# Side-chain swaps in a flavodoxin minibinder

The target was flavodoxin from Erysipelotrichaceae.

Target sequence: MCMSKKYLIVYYSQSGNTKSAAELIQHVVDADLYEIEAQDPYPTNYKELLKRVREEMDENVDVAYKPVSIDVSSYDVIFVGTPNWGGKVALPLATFLKQQDLTGKTILPFLSHGGVGKQDIEDDLKELCPGAKVGSAYSAFQKVEEDDVEDVIAWMYQYMDRA

Starting binder: NNDEENEEEIEELFKELEELIKELEEAIDEDDEEKLKELRKKFHKIYKKAQKLISKAENKEELKEKLEKIVIKFIYVLFPQ

Computed backbone of the complex, before any changes:
Amino acid sequence: MCMSKKYLIVYYSQSGNTKSAAELIQHVVDADLYEIEAQDPYPTNYKELLKRVREEMDENVDVAYKPVSIDVSSYDVIFVGTPNWGGKVALPLATFLKQQDLTGKTILPFLSHGGVGKQDIEDDLKELCPGAKVGSAYSAFQKVEEDDVEDVIAWMYQYMDRA
Amino acid sequence: NNDEENEEEIEELFKELEELIKELEEAIDEDDEEKLKELRKKFHKIYKKAQKLISKAENKEELKEKLEKIVIKFIYVLFPQ
């Protein structure tokens, strides 16, 4: 009987940094890959982006995402990729995660940040995904560079070999 | 007196981080994307140096709390890309 693990990558990306990291992980791991997109796309102007995200966070908005056809129950390990928004998971991705039952699943966070690292991302994921096993996040300043590939692989194997 | 020299260096890094937050706010207000990019790199470098020095300090819990207050200001000003 084959007992291989099934891997999923789900991510939100605003500027492409998190998308690049997700694609790197997929090149290393046989994983299904899905992007979560905001139903109403965010502006590309940084000042307008900040204003909207701040307002949504202050009002605790469940930001809608474009429909995806993902059955999370069929996966054992879920890579969750996000930019660091206010120290937390990006809002459209947070809405998606709240709607899933990830009890007993392993979540491996990866993130892009603008200067201060992962902050509360791991704790935010524990709250969004109660009953999941949230691993230590891989954290990149902006994007994962080619020289970082071996570190990403080492991070992944801490969890893949233990499963 | 290495502890006093180390703490003085850390406090100087805190001052630099706070000044950088002001410059980041100005760059955002001016829609100066290139300046914003330069300032983020500078902030990140100084932030990492501060974390490293704090981890070796005898009063590291107090210094961590001071750095956390600066990080809260940074997060309010700037989301990562």
């Amino acid at each position: 009987m084959c007992m291989s693990k099934k891997y999923l990558i789900v991510y939100y990306s605003q500027s492409g940094n998190t998308k690049s990291a997700a694609e790197l992980i997929q090149h290393v791991v046989d994983a299904d890959l899905y992007e979560i997109e905001a139903q109403d796309p965010y502006p590309t102007n940084y000042k307008e982006l900040l204003k909207r995200v701040r307002e949504e966070m202050d009002e605790n908005v469940d930001v809608a995402y474009k429909p995806v056809s993902i059955d999370v129950s069929s996966y054992d390990v879920i890579f969750v990729g996000t930019p660091n928004w206010g120290g937390k998971v990006a809002l459209p991705l947070a809405t998606f995660l709240k709607q899933q039952d990830l009890t007993g699943k392993t979540i491996l966070p990866f993130l892009s940040h603008g200067g201060v690292g992962k902050q509360d991302i791991e704790d935010d994921l524990k709250e969004l995904c109660p009953g999941a096993k949230v691993g230590s996040a891989y954290s990149a300043f902006q994007k994962v560079e080619e020289d970082d590939v071996e570190d990403v692989i080492a991070w992944m194997y801490q969890y893949m070999d233990r499963a | 007196n290495n502890d006093e020299e180390n703490e003085e260096e850390i406090e100087e890094l805190f001052k630099e981080l706070e000044e950088l937050i002001k410059e980041l706010e100005e760059a955002i207000d001016e829609d100066d994307e290139e300046k914003l990019k330069e300032l983020r790199k500078k902030f990140h470098k100084i932030y990492k140096k501060a974390q490293k020095l704090i981890s070796k300090a005898e009063n590291k819990e107090e210094l961590k709390e001071k750095l956390e207050k600066i990080v809260i200001k940074f997060i309010y000003v700037l989301f990562p890309q």

Nothing here was measured: all structures and binding outcomes are computed predictions.

## Design 1: D31R+F43Y

Binder Asp31, in a loop, hydrogen-bonded to target Asn45, and Phe43 in helix 2 rested against target Val116. The predicted interaction between the target and the D31R+F43Y variant suffered badly.

The variant could not be placed reliably on the target, so its contacts were unknown. An added hydroxyl at 43 or the charge reversal at 31 could have been responsible. The starting binder remained the current lead.

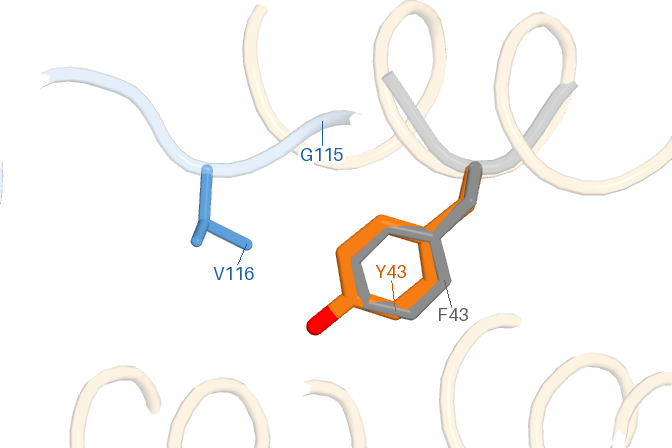
F43Y overlaid on the earlier pose near target Gly115 and Val116, with the old side chain gray, the new one orange and target residues blue. Here and below, any dashes link polar atoms that lie close in one sampled model; the text follows the consensus of the predictions, so the two can differ.

## Design 2: L17M+F43V+I75N

Binder Leu17 in helix 1 had no lasting target contact, Phe43 touched target Val116, and Ile75 in helix 3 lay against target Gly86 and Gln119. L17M+F43V+I75N — predicted call: far better.

Asn75 hydrogen-bonded to target Gln119 and the Gly86 backbone, Val43 met target Gly115, and Met17 stayed out of the interface. Binder Arg40 and His44 each lost a hydrogen bond. An amide at 75 plausibly satisfied polar groups that isoleucine could only cover, though no swap was isolated. This became the current lead.

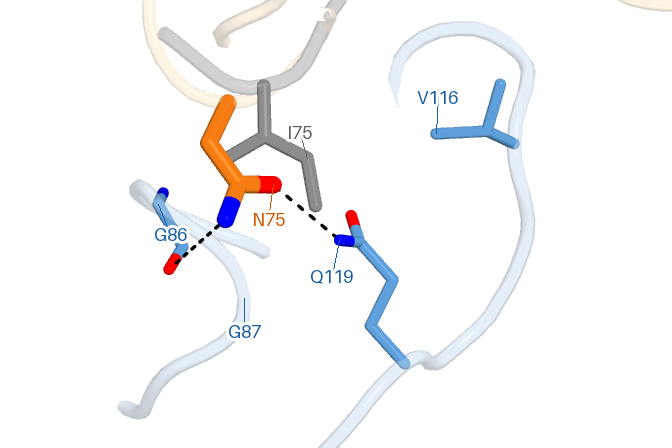
I75N with target Gly86, Gly87, Val116 and Gln119.

## Design 3: E5G

Binder Glu5, early in helix 1, made no persistent contact with the target. With E5G, the binder was predicted to bind about as strongly.

Gly5 made none either. Glycine can loosen a helix, but that apparently mattered little so near the terminus. The swap was not kept.

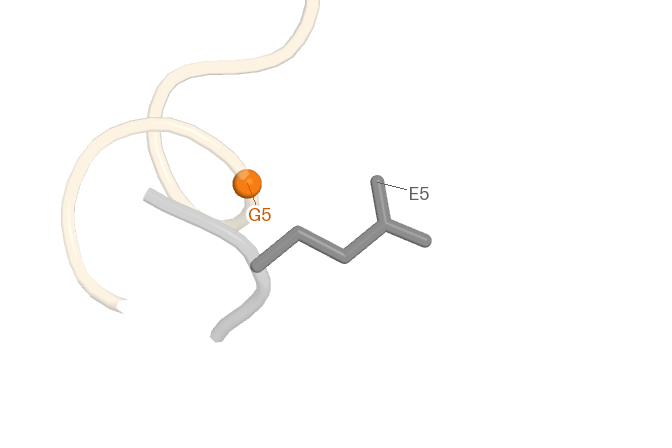
E5G, with no target residue near enough to draw.

## Design 4: H44Y

Binder His44 in helix 2 leaned on target Phe141. The modelled interaction between the target and the H44Y variant was essentially unaffected.

Tyr44 kept that contact and also reached target His113 and Gly115, while binder Gln81 gained a backbone hydrogen bond to target Gln14. Either ring seemed adequate here, and the current lead kept histidine.

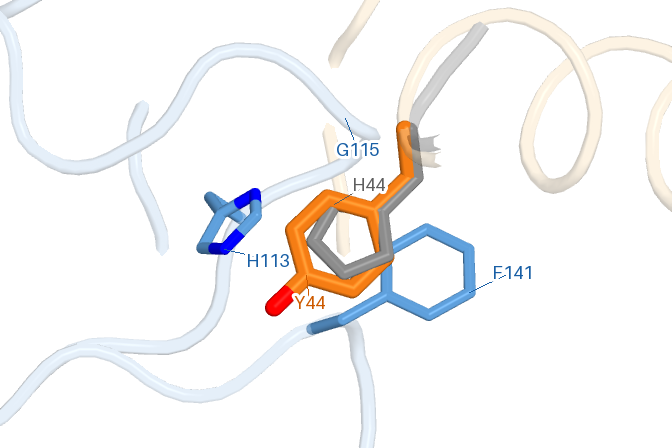
H44Y with target His113, Gly115 and Phe141.

## Design 5: I28W

Binder Ile28 in helix 1 nestled against target Tyr46, Lys47 and Leu50. I28W — predicted call: worse.

Trp28 still met Tyr46 and Lys47, adding a backbone hydrogen bond to the latter, but lost Leu50. Binder Asp31 and Tyr76 lost their hydrogen bonds to target Asn45 and Arg54. The broad indole probably fitted this target helix less well than a compact aliphatic group. Ile28 stayed.

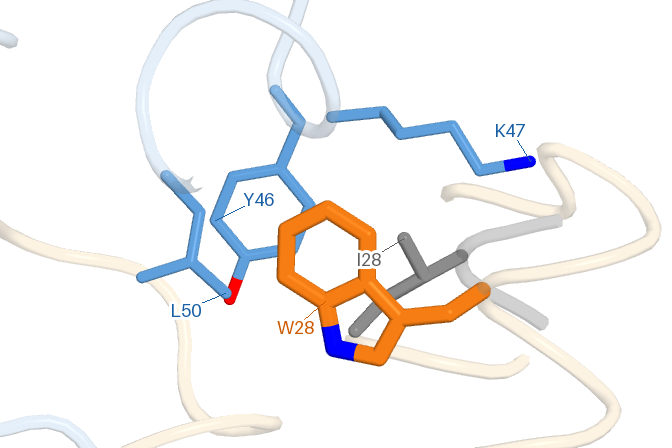
I28W with target Tyr46, Lys47 and Leu50.

## Design 6: Y47F+F79L

Binder Tyr47 in helix 2 touched target Val116 and hydrogen-bonded to its backbone. Phe79, in the binder's C-terminal loop, contacted target Tyr46, Leu50, Val53 and Trp85. With Y47F+F79L, the binder was expected to bind more strongly.

Phe47 stayed on Val116 without the hydrogen bond. Leu79 kept its predecessor's partners and added target Leu49, and binder Arg40 regained its bond to target Tyr46. Leucine may have settled better into this hydrophobic pocket, but the swaps' contributions could not be separated. Both entered the current lead.

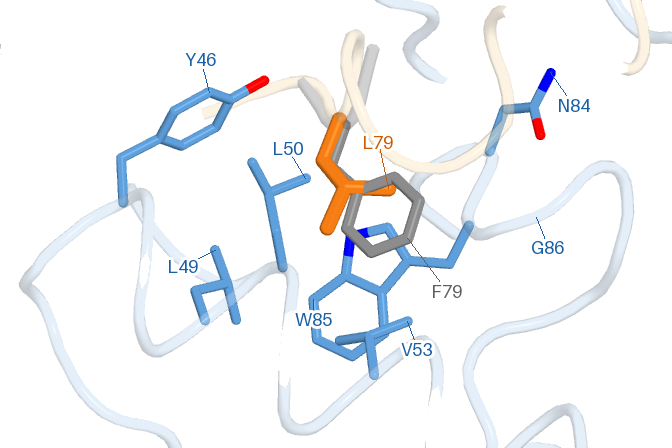
F79L with target Tyr46, Leu49, Leu50, Val53 and Trp85.

## Design 7: F14L

Binder Phe14 in helix 1 had no regular partner on the target. The computed interaction between the target and the F14L variant benefited.

Leu14 had no partner either, so the contacts did not explain the gain; altered packing within the binder was one possibility. This became the current lead.

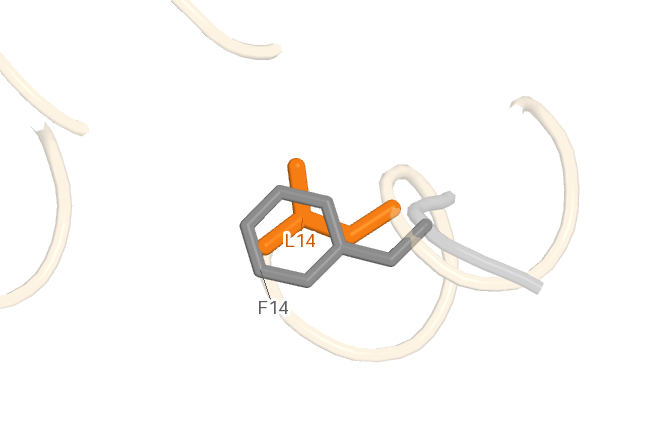
F14L, with no target residue within drawing range.

## Design 8: V71L+P80H

Binder Val71 in helix 3 touched target Val116 and Gln119, and Pro80 in the terminal loop sat against target Pro83, Ser112 and His113. V71L+P80H — predicted call: far worse.

His80 added hydrogen bonds with target Asn17, Asn84, Trp85 and Gln142. However, Leu71 lost Gln119, binder Arg40 released target Tyr46, and binder Tyr76 left target Val53 and Met57. Proline's rigidity or valine's fit may have mattered more than the new bonds. Neither swap was kept.

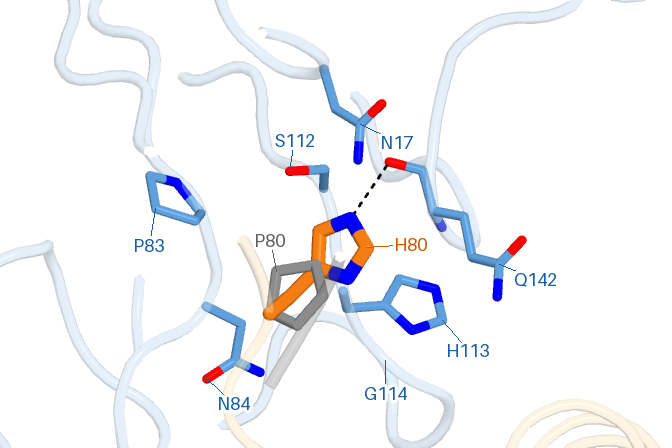
P80H with target Asn17, Pro83, Asn84, Ser112, His113 and Gln142.

## Design 9: L36I

Binder Leu36 in helix 2 lay against target Tyr46. With L36I, the binder was predicted to bind less strongly.

Ile36 still touched Tyr46, but binder Tyr76 lost target Val53, Met57 and Gly86. Branching closer to the backbone may have shifted how the binder sat. The current lead kept Leu36.

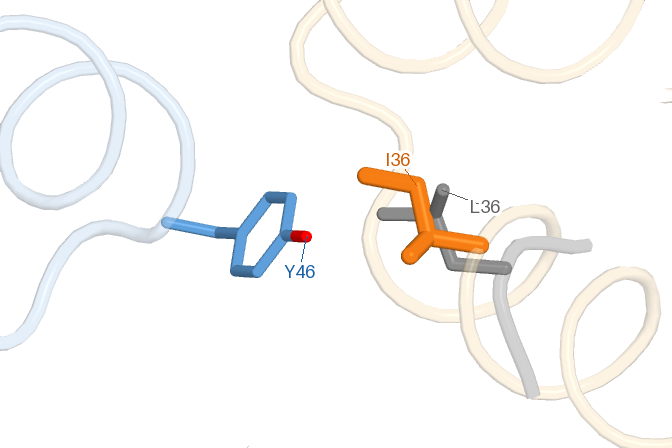
L36I with target Tyr46.

## Design 10: I28Y+V71S+L78Q

Binder Ile28 contacted target Tyr46, Lys47 and Leu50, and Val71 met target Val116 and Gln119. Leu78, in the binder's terminal loop, covered target Gly114, Gly115 and Val116. The predicted interaction between the target and this variant suffered greatly.

Tyr28 retained its neighbours, but Ser71 lost Gln119. Gln78 traded packing on Gly115 and Val116 for hydrogen bonds to Gln119 and the Gly114 backbone. Those bonds may not have repaid the lost nonpolar cover, and a ring at 28 may have hurt again. All three swaps were dropped.

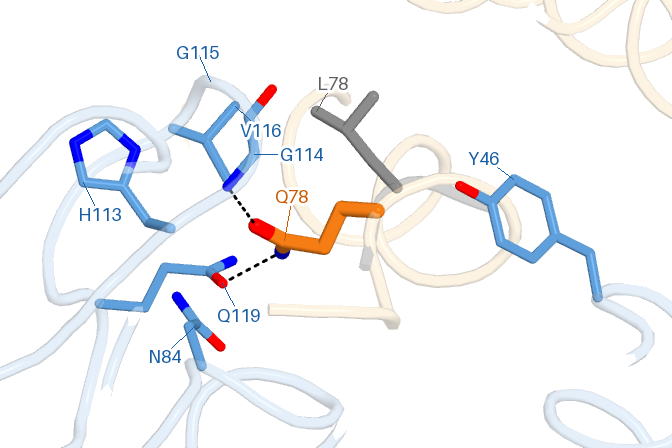
L78Q with target Gly114, Gly115, Val116 and Gln119.

## Design 11: F47L

Binder Phe47 rested on target Val116. F47L — predicted call: worse.

Leu47 kept that contact, while binder Tyr76 lost target Val53. An aromatic ring, as in both phenylalanine and the earlier tyrosine, probably covered Val116 more fully. Phe47 stayed.

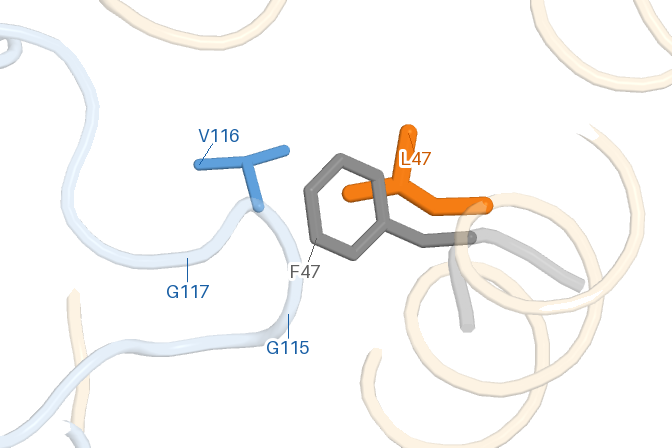
F47L with target Gly115, Val116 and Gly117.

## Design 12: D31S+H44Y+L78Y

Binder Asp31 only grazed target Asn45 and Lys47, His44 met target Gly115 and Phe141, and Leu78 spanned target Gly114 to Val116. With these swaps, the binder was expected to bind far less strongly.

Ser31 had no lasting contact, and Tyr44 added target His113. Tyr78 hydrogen-bonded to the Gly114 backbone but left Gly115 and Val116. Since H44Y alone had been neutral in an earlier lead, and Asp31 was peripheral, L78Y seemed the likeliest cause. The current lead stood.

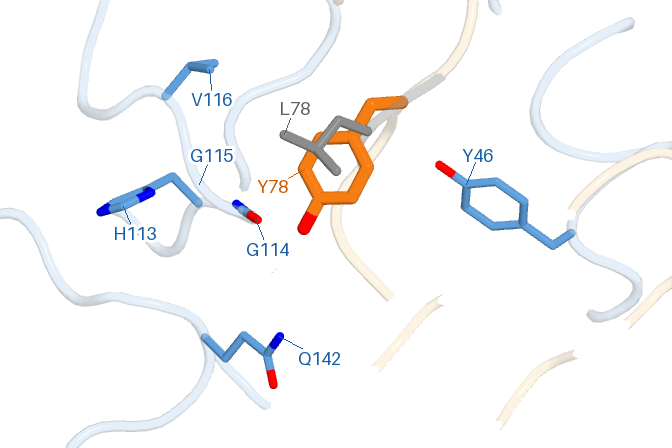
L78Y with target Tyr46, Gly114, Gly115 and Val116.

## Design 13: D31Q+V71L+N75T

Binder Asp31 brushed target Asn45 and Lys47, Val71 touched target Val116 and Gln119, and Asn75 hydrogen-bonded to target Gly86 and Gln119. The modelled interaction between the target and this variant suffered severely.

Gln31 bonded to Asn45, but Leu71 again lost Gln119, and Thr75 touched Gly86 without either hydrogen bond. Threonine was probably too short to bridge the two partners, although its effect was not isolated. Nothing was carried forward.

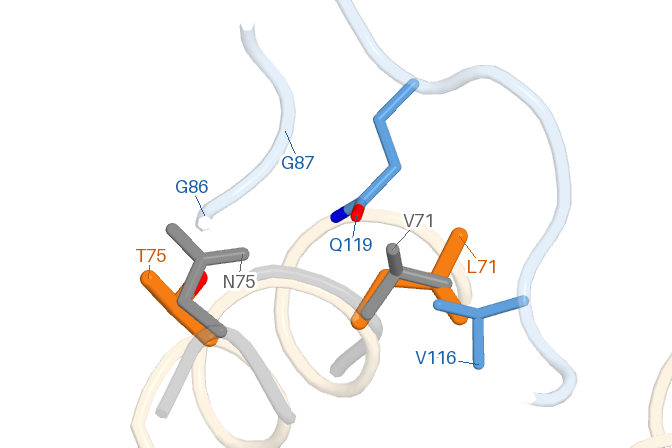
N75T and V71L with target Gly86, Gly87, Val116 and Gln119.

## Design 14: I72S+L78W

Binder Ile72 in helix 3 scarcely reached target Gln119, while Leu78 lay along target Gly114 to Val116. I72S+L78W — predicted call: far worse.

Ser72 remained marginal. Trp78 bonded to the Gly114 backbone but lost Gly115 and Val116, and binder Arg40 lost its bond to target Tyr46. The indole may have been too bulky, though serine could also have weakened helix 3. Both swaps were discarded.

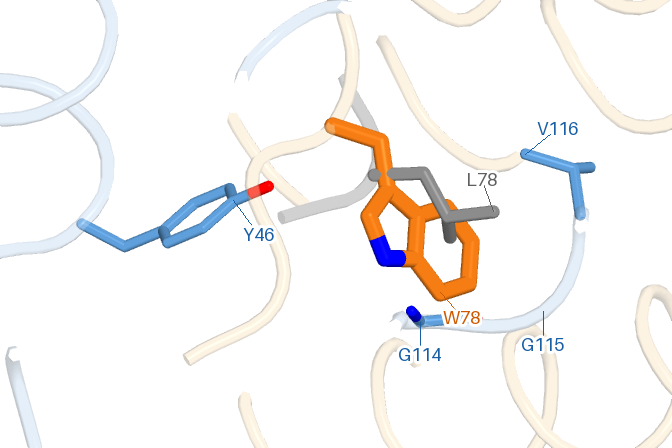
L78W with target Tyr46, Gly114, Gly115 and Val116.

## Design 15: L78F+P80S

Binder Leu78 covered target Gly114 to Val116, and Pro80 met target Pro83, Ser112 and His113. With L78F+P80S, the binder was predicted to bind much less strongly.

Both new residues kept those partners, and Ser80 added hydrogen bonds with target Asn84 and Ser112. Yet binder Tyr76 lost target Val53 and Gly86, and binder Gln81 lost its bond to target Gln142. A larger ring or a freer backbone may have rearranged the terminal loop. The current lead was unchanged.

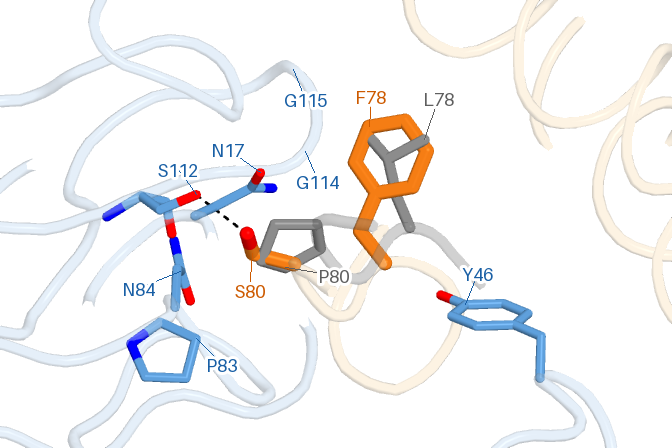
P80S and L78F with target Pro83, Asn84, Ser112, Gly114 and Gly115.

## L17M+F43V+I75N+Y47F+F79L+F14L

Design 7 was the best overall, with a confidently modelled interface and far better predicted binding than the start.

Final sequence: NNDEENEEEIEELLKEMEELIKELEEAIDEDDEEKLKELRKKVHKIFKKAQKLISKAENKEELKEKLEKIVIKFNYVLLPQ

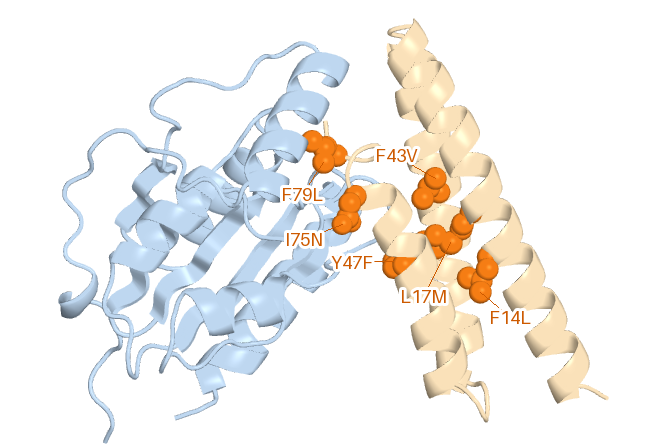
The final complex, with the target pale blue, the binder pale orange and side chains changed from the start as orange spheres.

The predictions favored aliphatic side chains against the target's Tyr46 helix: binder Ile28, Leu36 and Leu79, with Tyr76 lying farther along it. Over the target's Gly114 to Val116 loop, they favored small Val43 and Val71, aromatic Phe47, and Leu78. The preferred polar anchor was binder Asn75, bridging target Gly86 and Gln119, while either histidine or tyrosine at binder position 44 suited target Phe141. Away from the interface, leucine was favored at 14.

The predictions argued against large rings at 28, isoleucine at 36, leucine at 47, and replacing Val71, Asn75, Leu78 or Pro80, although the evidence at 43, 71, 75 and 78 to 80 came only from combined swaps. Extra hydrogen bonds from the binder's terminal loop repeatedly failed to improve predicted binding when existing packing was lost.